Target, UPF0398 protein Sez_1569 from Streptococcus equi subsp. zooepidemicus: MTAILVTGYRSFELGIFSEKDKRVAIIKKAIKRDLIAYLEEGVDWFIFTGNLGFEQWALEVANDLKKTYPLKTATIFAFETHGSTWNDRNQQHLQQFRATDFVKYSYPSYESPKQLKSYHHFLIHNTDGAYLFYDSEHETRLSYLVAAMKEQPCYPLSFLNFERLNDIADE

Starting nanobody: EVQLVESGGRLVRTGGSLRLSCAASGFTDRIYAMGWFRQAPGKEREVVAAIGRGFPWTWHADFVKGRFTISRDNAKNTVYLQMNSLKPEDTAVYYCAAIDIPSDSSDDEFDYWGQGTQVTVSS

Here is the predicted structure of the unmutated complex.
């Protein structure tokens, strides 16, 4: 196993609207522990989709870990137009995804829901498993990707959930 | 475009209840999530609650712990904020806001904002 897909909740789905929100540090602490565990098991690639929130925080942690571990990062965007309407602050975060070791755009632009379905299948078939911040008690649009992953035979799934974050916050 | 109109803000006594409404109009099929924010004089605007349009998730700020409940009526393109056990520190202008579908919008800023409705809680 060499590549793990990393995705999860958007910040607004968590009620996080500032990078200084104290919950961000707790989430990044959990990410750091979990990414190190993957690296110690022999994972050498973390794959992103270019979304803000969990993925942004996970990319920041991965970039810090690159100083110590021989890991690589990739971003596989659904569309070349991804983030084209984002504000300046979010464009700066987008540039971090564009600066990963590998960047791919699946389509020029959105034309139909079928593109997103094909994109999800591509992500699953080109990774060795997934690490997600997702909790079934807090269902979002991410549920579609999770369902597709669960239908894939022998595709390892690992979840960061609210229970784990509460435990870390209480340390 | 999407337009948001808040209503229901008024003067209430400490311990009272109030229900705010936010009606969305225009190209509302693009709305992914809606939320309530508040701003007291001299303070920064802060998030109160948020709710998904097509999915069941909700979120509430710790400072409203069980006193406020966000809800929605998708048929009317309306979100509500039920405010119970009101305190003087809840006095603020309350704003409704909405996020466009994520593939084309910013995740950490709401794309559309209402004009606000004043809530005043007297002691």
């Amino acid at each position: 196993m060499t590549a793990i897909l990393v995705t999860g909740y958007r910040s607004f789905e968590l009620g996080i609207f500032s990078e200084k929100d104290k919950r961000v540090a707790i989430i990044k602490k959990a990410i750091k522990r979990d990414l190190i565990a993957y690296l110690e098991e022999g994972v050498d690639w973390f794959i992103f989709t270019g979304n803000l929130g969990f993925e942004q925080w996970a990319l920041e942690v991965a970039n810090d870990l690159k100083k110590t571990y021989p890991l690589k990062t990739a971003t596989i965007f659904a569309f070349e137009t991804h983030g084209s309407t984002w504000n300046d602050r979010n464009q700066q975060h987008l540039q971090q995804f564009r600066a990963t070791d590998f960047v791919k755009y699946s389509y020029p632009s959105y034309e139909s829901p079928k593109q997103l379905k094909s994109y999800h299948h591509f992500l699953i078939h080109n990774t060795d498993g997934a690490y997600l911040f997702y909790d079934s008690e807090h269902e979002t649009r991410l549920s579609y990707l999770v369902a597709a992953m669960k239908e894939q035979p022998c595709y390892p799934l690992s979840f960061l959930n609210f229970e784990r974050l509460n435990d870390i916050a209480d340390e | 475009e999407v337009q948001l109109v808040e209503s229901g803000g008024r003067l209430v006594r400490t311990g009272g209840s109030l229900r705010l409404s936010c009606a969305a109009s225009g190209f509302t099929d693009r709305i992914y999530a809606m939320g309530w924010f508040r701003q007291a004089p001299g303070k920064e605007r802060e998030v109160v609650a948020a709710i998904g349009r097509g999915f069941p998730w909700t979120w509430h700020a710790d400072f409203v712990k069980g006193r406020f409940t966000i809800s929605r009526d998708n048929a009317k393109n309306t979100v509500y904020l039920q405010m119970n056990s009101l305190k003087p520190e809840d006095t603020a202008v309350y704003y409704c806001a909405a996020i466009d579908i994520p593939s084309d919008s910013s995740d950490d800023e709401f794309d559309y904002w209402g004009q606000g409705t004043q809530v005043t809680v007297s002691s």

The target site combines the aromatic rings of Phe12, Phe17 and Tyr144, the charges of Arg10, Glu13 and Arg141, and a polar stretch from Thr85 to Asn90. The binder meets it with all three CDRs and some framework. Numbering runs sequentially along each chain, without an antibody scheme. All structures and outcomes here are computed predictions about the interface, not measurements.

Round 1. Computed for Y32D, T58S and D107S together: far tighter binding than the start. In CDR1, Tyr32 lay against target Phe12 and Arg141 and hydrogen-bonded to Glu13. Asp32 instead forms salt bridges with target Arg10 and Arg141, though it sits near the like-charged Glu13. In CDR3, Ser107 gives up the aspartate's bridge to Arg10 and meets target Phe17, while binder position 58 stays marginal. Better charge pairing may explain the gain, but the pose shifts and no change is isolated. All three carry forward.

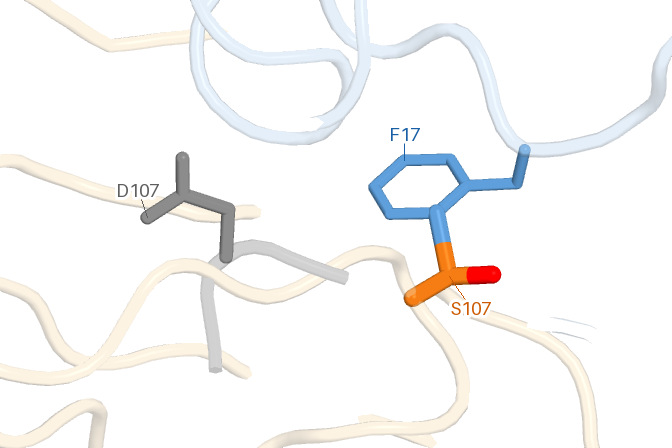
D107S beside target Phe17, with the old binder laid onto the new pose, the old side chain gray, the new one orange and target residues blue. In every panel, a dashed line is a polar contact in that particular model; the description keeps to bonds found in a majority of the models.

Round 2. In silico, F55G, D104S and E109D should lower affinity. Phe55 in CDR2 rests on target Glu139, Thr140, Arg141 and Tyr144, a patch that glycine hardly reaches. In CDR3, Ser104 replaces a salt bridge to target Arg10 with a hydrogen bond, and the shorter Asp109 keeps target Asn87 but loses Trp86. The missing ring is a plausible cause, and the set is dropped.

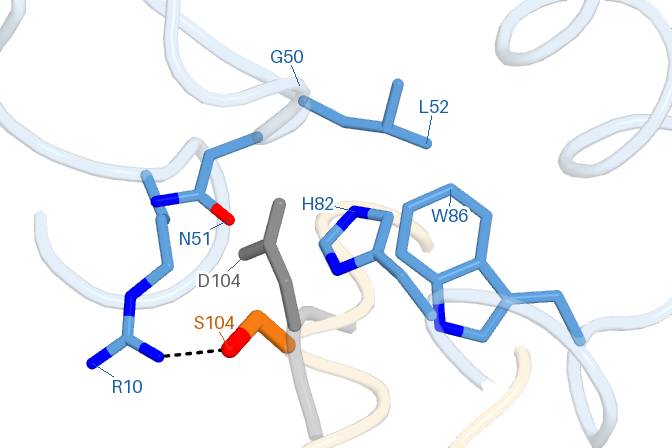
D104S among target Arg10, Asn51, His82 and Trp86.

Round 3. I'd call F55Y, D104A and E109D a probable loser for predicted binding. Binder Tyr55 keeps target Thr140 and Arg141 but loses Glu139 and Tyr144. Ala104 cannot pair with target Arg10 and touches Asn51 instead, while Asp109 again holds only target Asn87. None is kept.

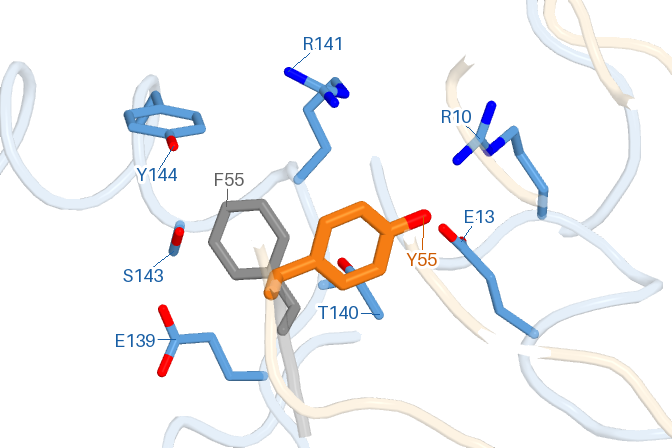
F55Y with target Glu139, Thr140, Arg141 and Tyr144.

Round 4. Relative to the best design so far, F55Y, D104S and E109D are predicted to weaken binding. The pose shifts. Ser104 loses the salt bridge but hydrogen-bonds to the backbone of target Leu52, and Asp109 gains target Arg89 and Asn90. Tyr55 again loses target Glu139 and Tyr144, and the new polar contacts apparently do not compensate. The round 1 design stays.

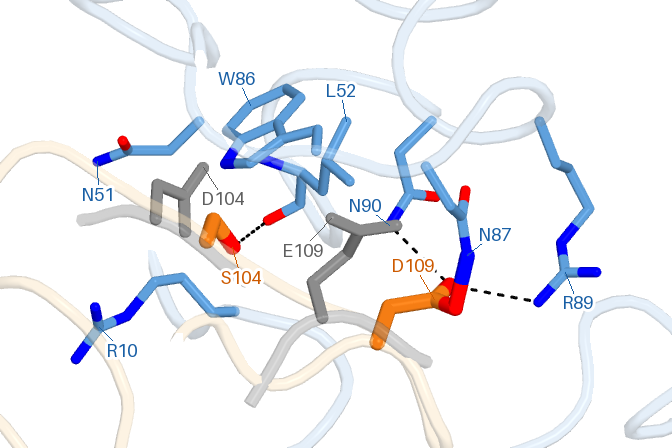
D104S and E109D near target Arg10, Leu52, Asn87, Arg89 and Asn90.

Round 5. Modelled outcome of S106G: the complex is about as stable as before. Ser106 in CDR3 hydrogen-bonds to target Asn90, whereas glycine only grazes Ser11 and Phe12. Binder Ser103 picks up hydrogen bonds to target Thr85 and Trp86, which may offset the loss. The change is not taken up.

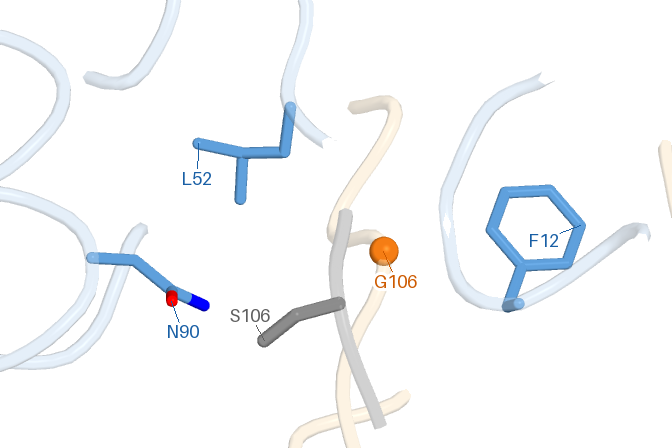
S106G with target Phe12, Leu52 and Asn90.

Round 6. The binder bearing G54E, D104S and E109D is expected to engage the target more tightly than the best design so far. Gly54 had no steady partner, but Glu54 forms a salt bridge with target Arg141 and both touches and hydrogen-bonds to Tyr144. Ser104 keeps only a backbone hydrogen bond to target Trp86, and Asp109 contacts target Trp86, Asn87 and Asn90. Those two changes also appeared in losing rounds 2 and 4, which suggests that the difference lies in adding Glu54 while preserving Phe55. All three carry forward.

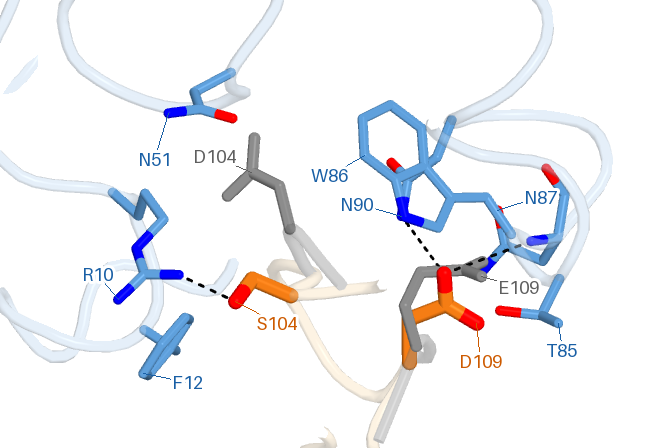
D104S and E109D beside target Arg10, Trp86, Asn87 and Asn90.

Round 7. Computed for E54G, F55G and P102F: weaker binding. The two glycines give up their positions' hold on target Arg141 and Tyr144, and may also loosen CDR2. In CDR3, Phe102 adds target Phe79 to the Tyr110 contact that proline made, seemingly too little in return. The set is dropped.

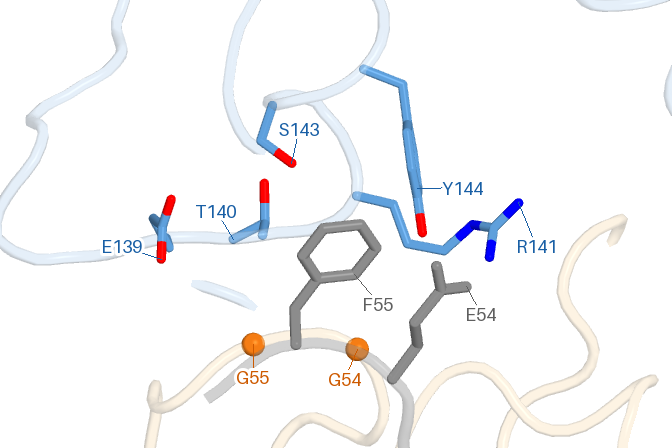
F55G and E54G facing target Glu139, Arg141 and Tyr144.

Round 8. In silico, W57N should reduce affinity. The broad ring of Trp57 in CDR2 spans target Phe12, Glu13, His138, Glu139 and Thr140, linking two segments of the site. Asparagine only brushes the last two and is probably too small for that job. Trp57 stays.

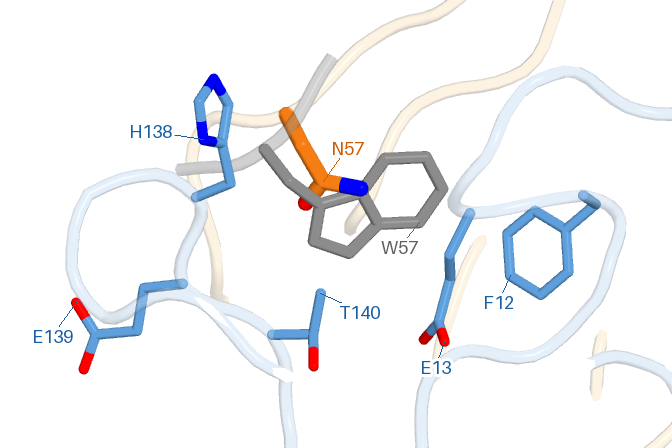
W57N with target Phe12, Glu13, His138, Glu139 and Thr140.

Round 9. I'd call A33E a heavy loser for predicted binding. Ala33 in CDR1 sits against target Phe12. Glutamate keeps that contact and bridges to target Arg10, but comes close to Glu13. The pose shifts, and the salt bridges from binder Asp32 to Arg10 and binder Glu54 to Arg141 break. Extra bulk and charge repulsion could both contribute. Ala33 stays.

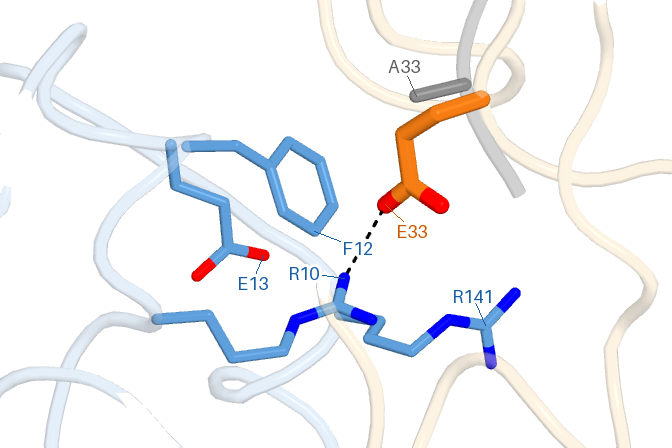
A33E among target Arg10, Phe12, Glu13 and Arg141.

Round 10. Relative to the best design so far, S106G is predicted to bind better. In this background binder Ser106 leans on target Leu52, without the Asn90 hydrogen bond it had going into round 5. Gly106 hydrogen-bonds through its backbone to target Ser11, and binder Asp108 and Phe110 gain target Phe17 and Phe12, respectively. The round 6 changes may have left the loop able to use glycine's small size and flexibility. S106G carries forward.

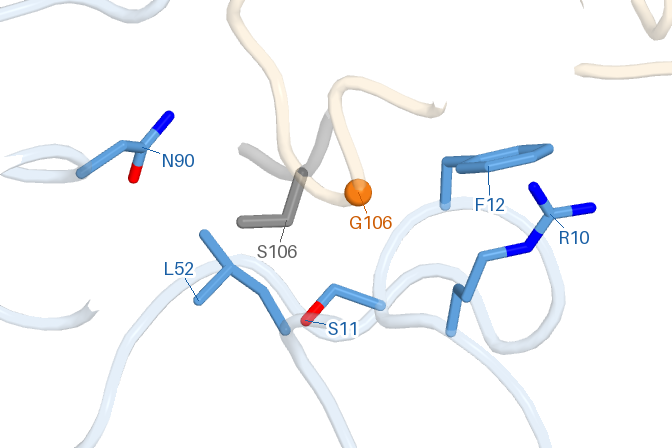
S106G beside target Ser11, Phe12, Leu52 and Asn90.

Round 11. Predicted outcome of W59V, P102V and D108I: the stability of the complex is essentially unchanged. Val59 keeps target Gly15 and Phe17 but loses Leu14 and the tryptophan's hydrogen bond to the Phe12 backbone. Ile108 loses target Phe17 and a salt bridge to Arg89. Val102 reaches beyond target Tyr110 to Phe79 and Leu116, so hydrophobic gains may balance the losses. None is kept.

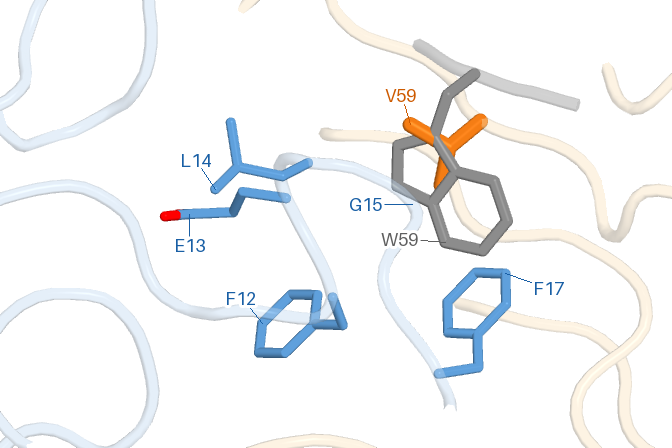
W59V with target Phe12, Leu14, Gly15 and Phe17.

Round 12. The binder bearing F55Y, I101K and P102F is modelled to engage the target far less tightly than the best design so far. Ile101 in CDR3 lies against target Arg141, and lysine puts a like charge there. Tyr55 loses target Glu139 and Tyr144, while Phe102 adds target Phe79 and Leu116. Binder Asp32 also loses its bridge to Arg141. Disruption around that arginine is a likely cause, though the blame cannot be divided. The set is dropped.

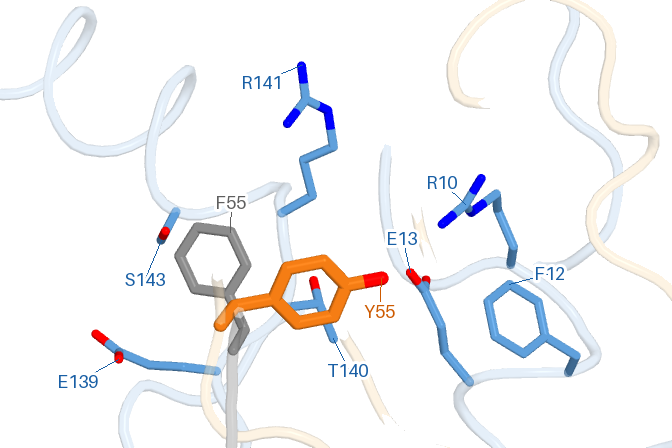
F55Y near target Glu139, Thr140, Arg141 and Ser143.

Round 13. Computed for G106Y: weaker binding. Tyrosine touches target Ser11, Leu52, Gln56, Arg89 and Asn90 and hydrogen-bonds to Gln56, but the glycine's backbone bonds to Ser11 disappear. Binder Ala33 and Asp108 also leave target Phe12 and Phe17. A close backbone approach seems worth more here than a large side chain. Gly106 stays.

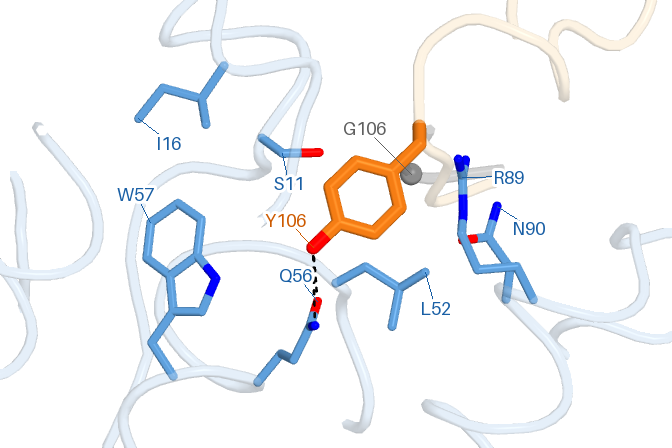
G106Y with target Ser11, Leu52, Gln56, Arg89 and Asn90, the old binder laid onto the new pose.

Round 14. In silico, I101E should lower affinity sharply. Glutamate keeps the isoleucine's contact with target Arg141 and adds salt bridges to Arg10 and Arg141, so its own contacts do not explain the result. Elsewhere, binder Ala33, Gly106 and Asp108 lose interactions. Taken with round 12, this suggests that either charge is costly at position 101, perhaps because it must shed water. Ile101 stays.

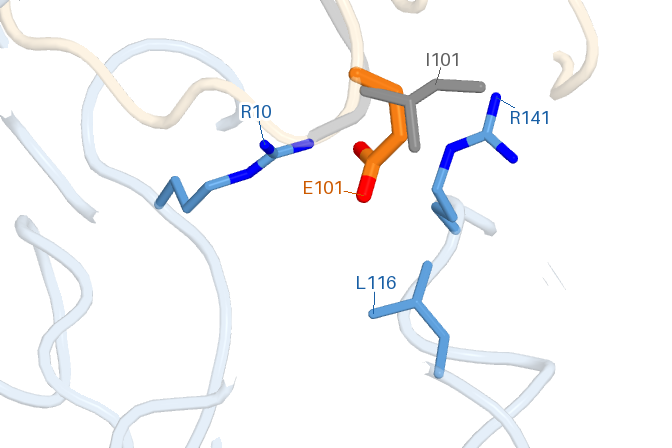
I101E beside target Arg10, Leu116 and Arg141.

Round 15. I'd call F55Y alone a loser for computed binding. Tyr55 keeps target Glu139, Thr140 and Arg141 but loses Tyr144, as in every variant at this position. Binder Glu54 loses its hydrogen bond to that tyrosine too. The added hydroxyl apparently disturbs how the ring sits. Phe55 stays.

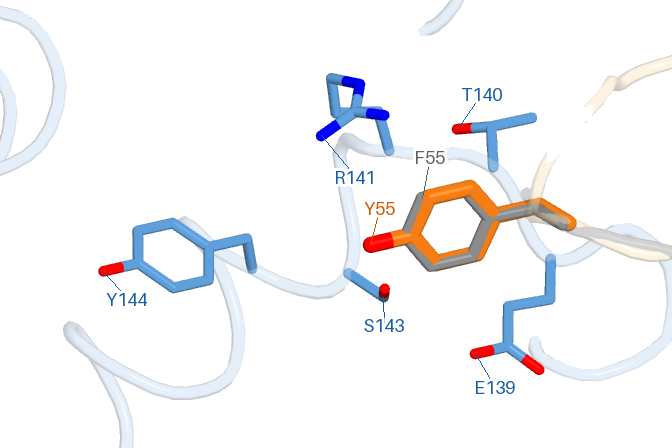
F55Y facing target Glu139, Thr140, Arg141 and Tyr144.

The best design overall comes from round 10 and is predicted to bind far better than the start, with a confidently modelled interface. It carries Y32D, G54E, T58S, D104S, S106G, D107S and E109D.

Final sequence: EVQLVESGGRLVRTGGSLRLSCAASGFTDRIDAMGWFRQAPGKEREVVAAIGREFPWSWHADFVKGRFTISRDNAKNTVYLQMNSLKPEDTAVYYCAAIDIPSSSGSDDFDYWGQGTQVTVSS

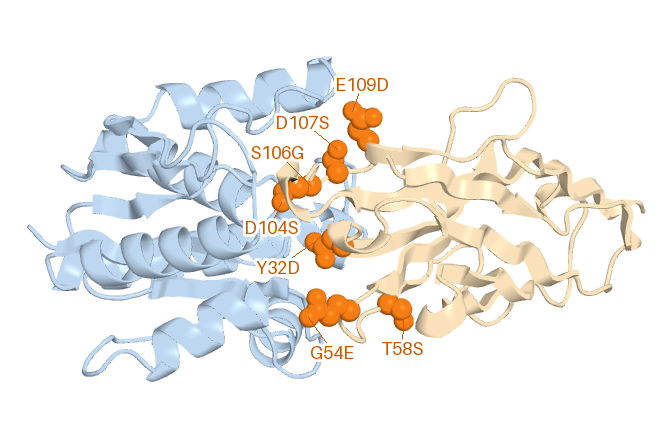
The whole final complex, with the target pale blue, the binder pale orange and side chains that differ from the start as orange spheres.

The predictions favor acidic side chains at binder positions 32 and 54, where both pair with target Arg141 and Asp32 also reaches Arg10, although each arrives alongside other changes. They favor an aromatic CDR2, with Phe55 against target Tyr144 and Trp57 spanning target Phe12 and His138. Binder position 33 does best small and position 101 nonpolar. Glycine at 106 lets the backbone meet target Ser11, a benefit seen only with the round 6 changes in place. Binder positions 59, 102 and 108 look more tolerant, at least when changed together.

The predictions disfavor glutamate at 33, charge at 101, tyrosine or glycine at 55, a small polar residue at 57 and bulk at 106. On this target, an added salt bridge or a wider contact is no sure gain when it displaces interactions that already hold the loops in place.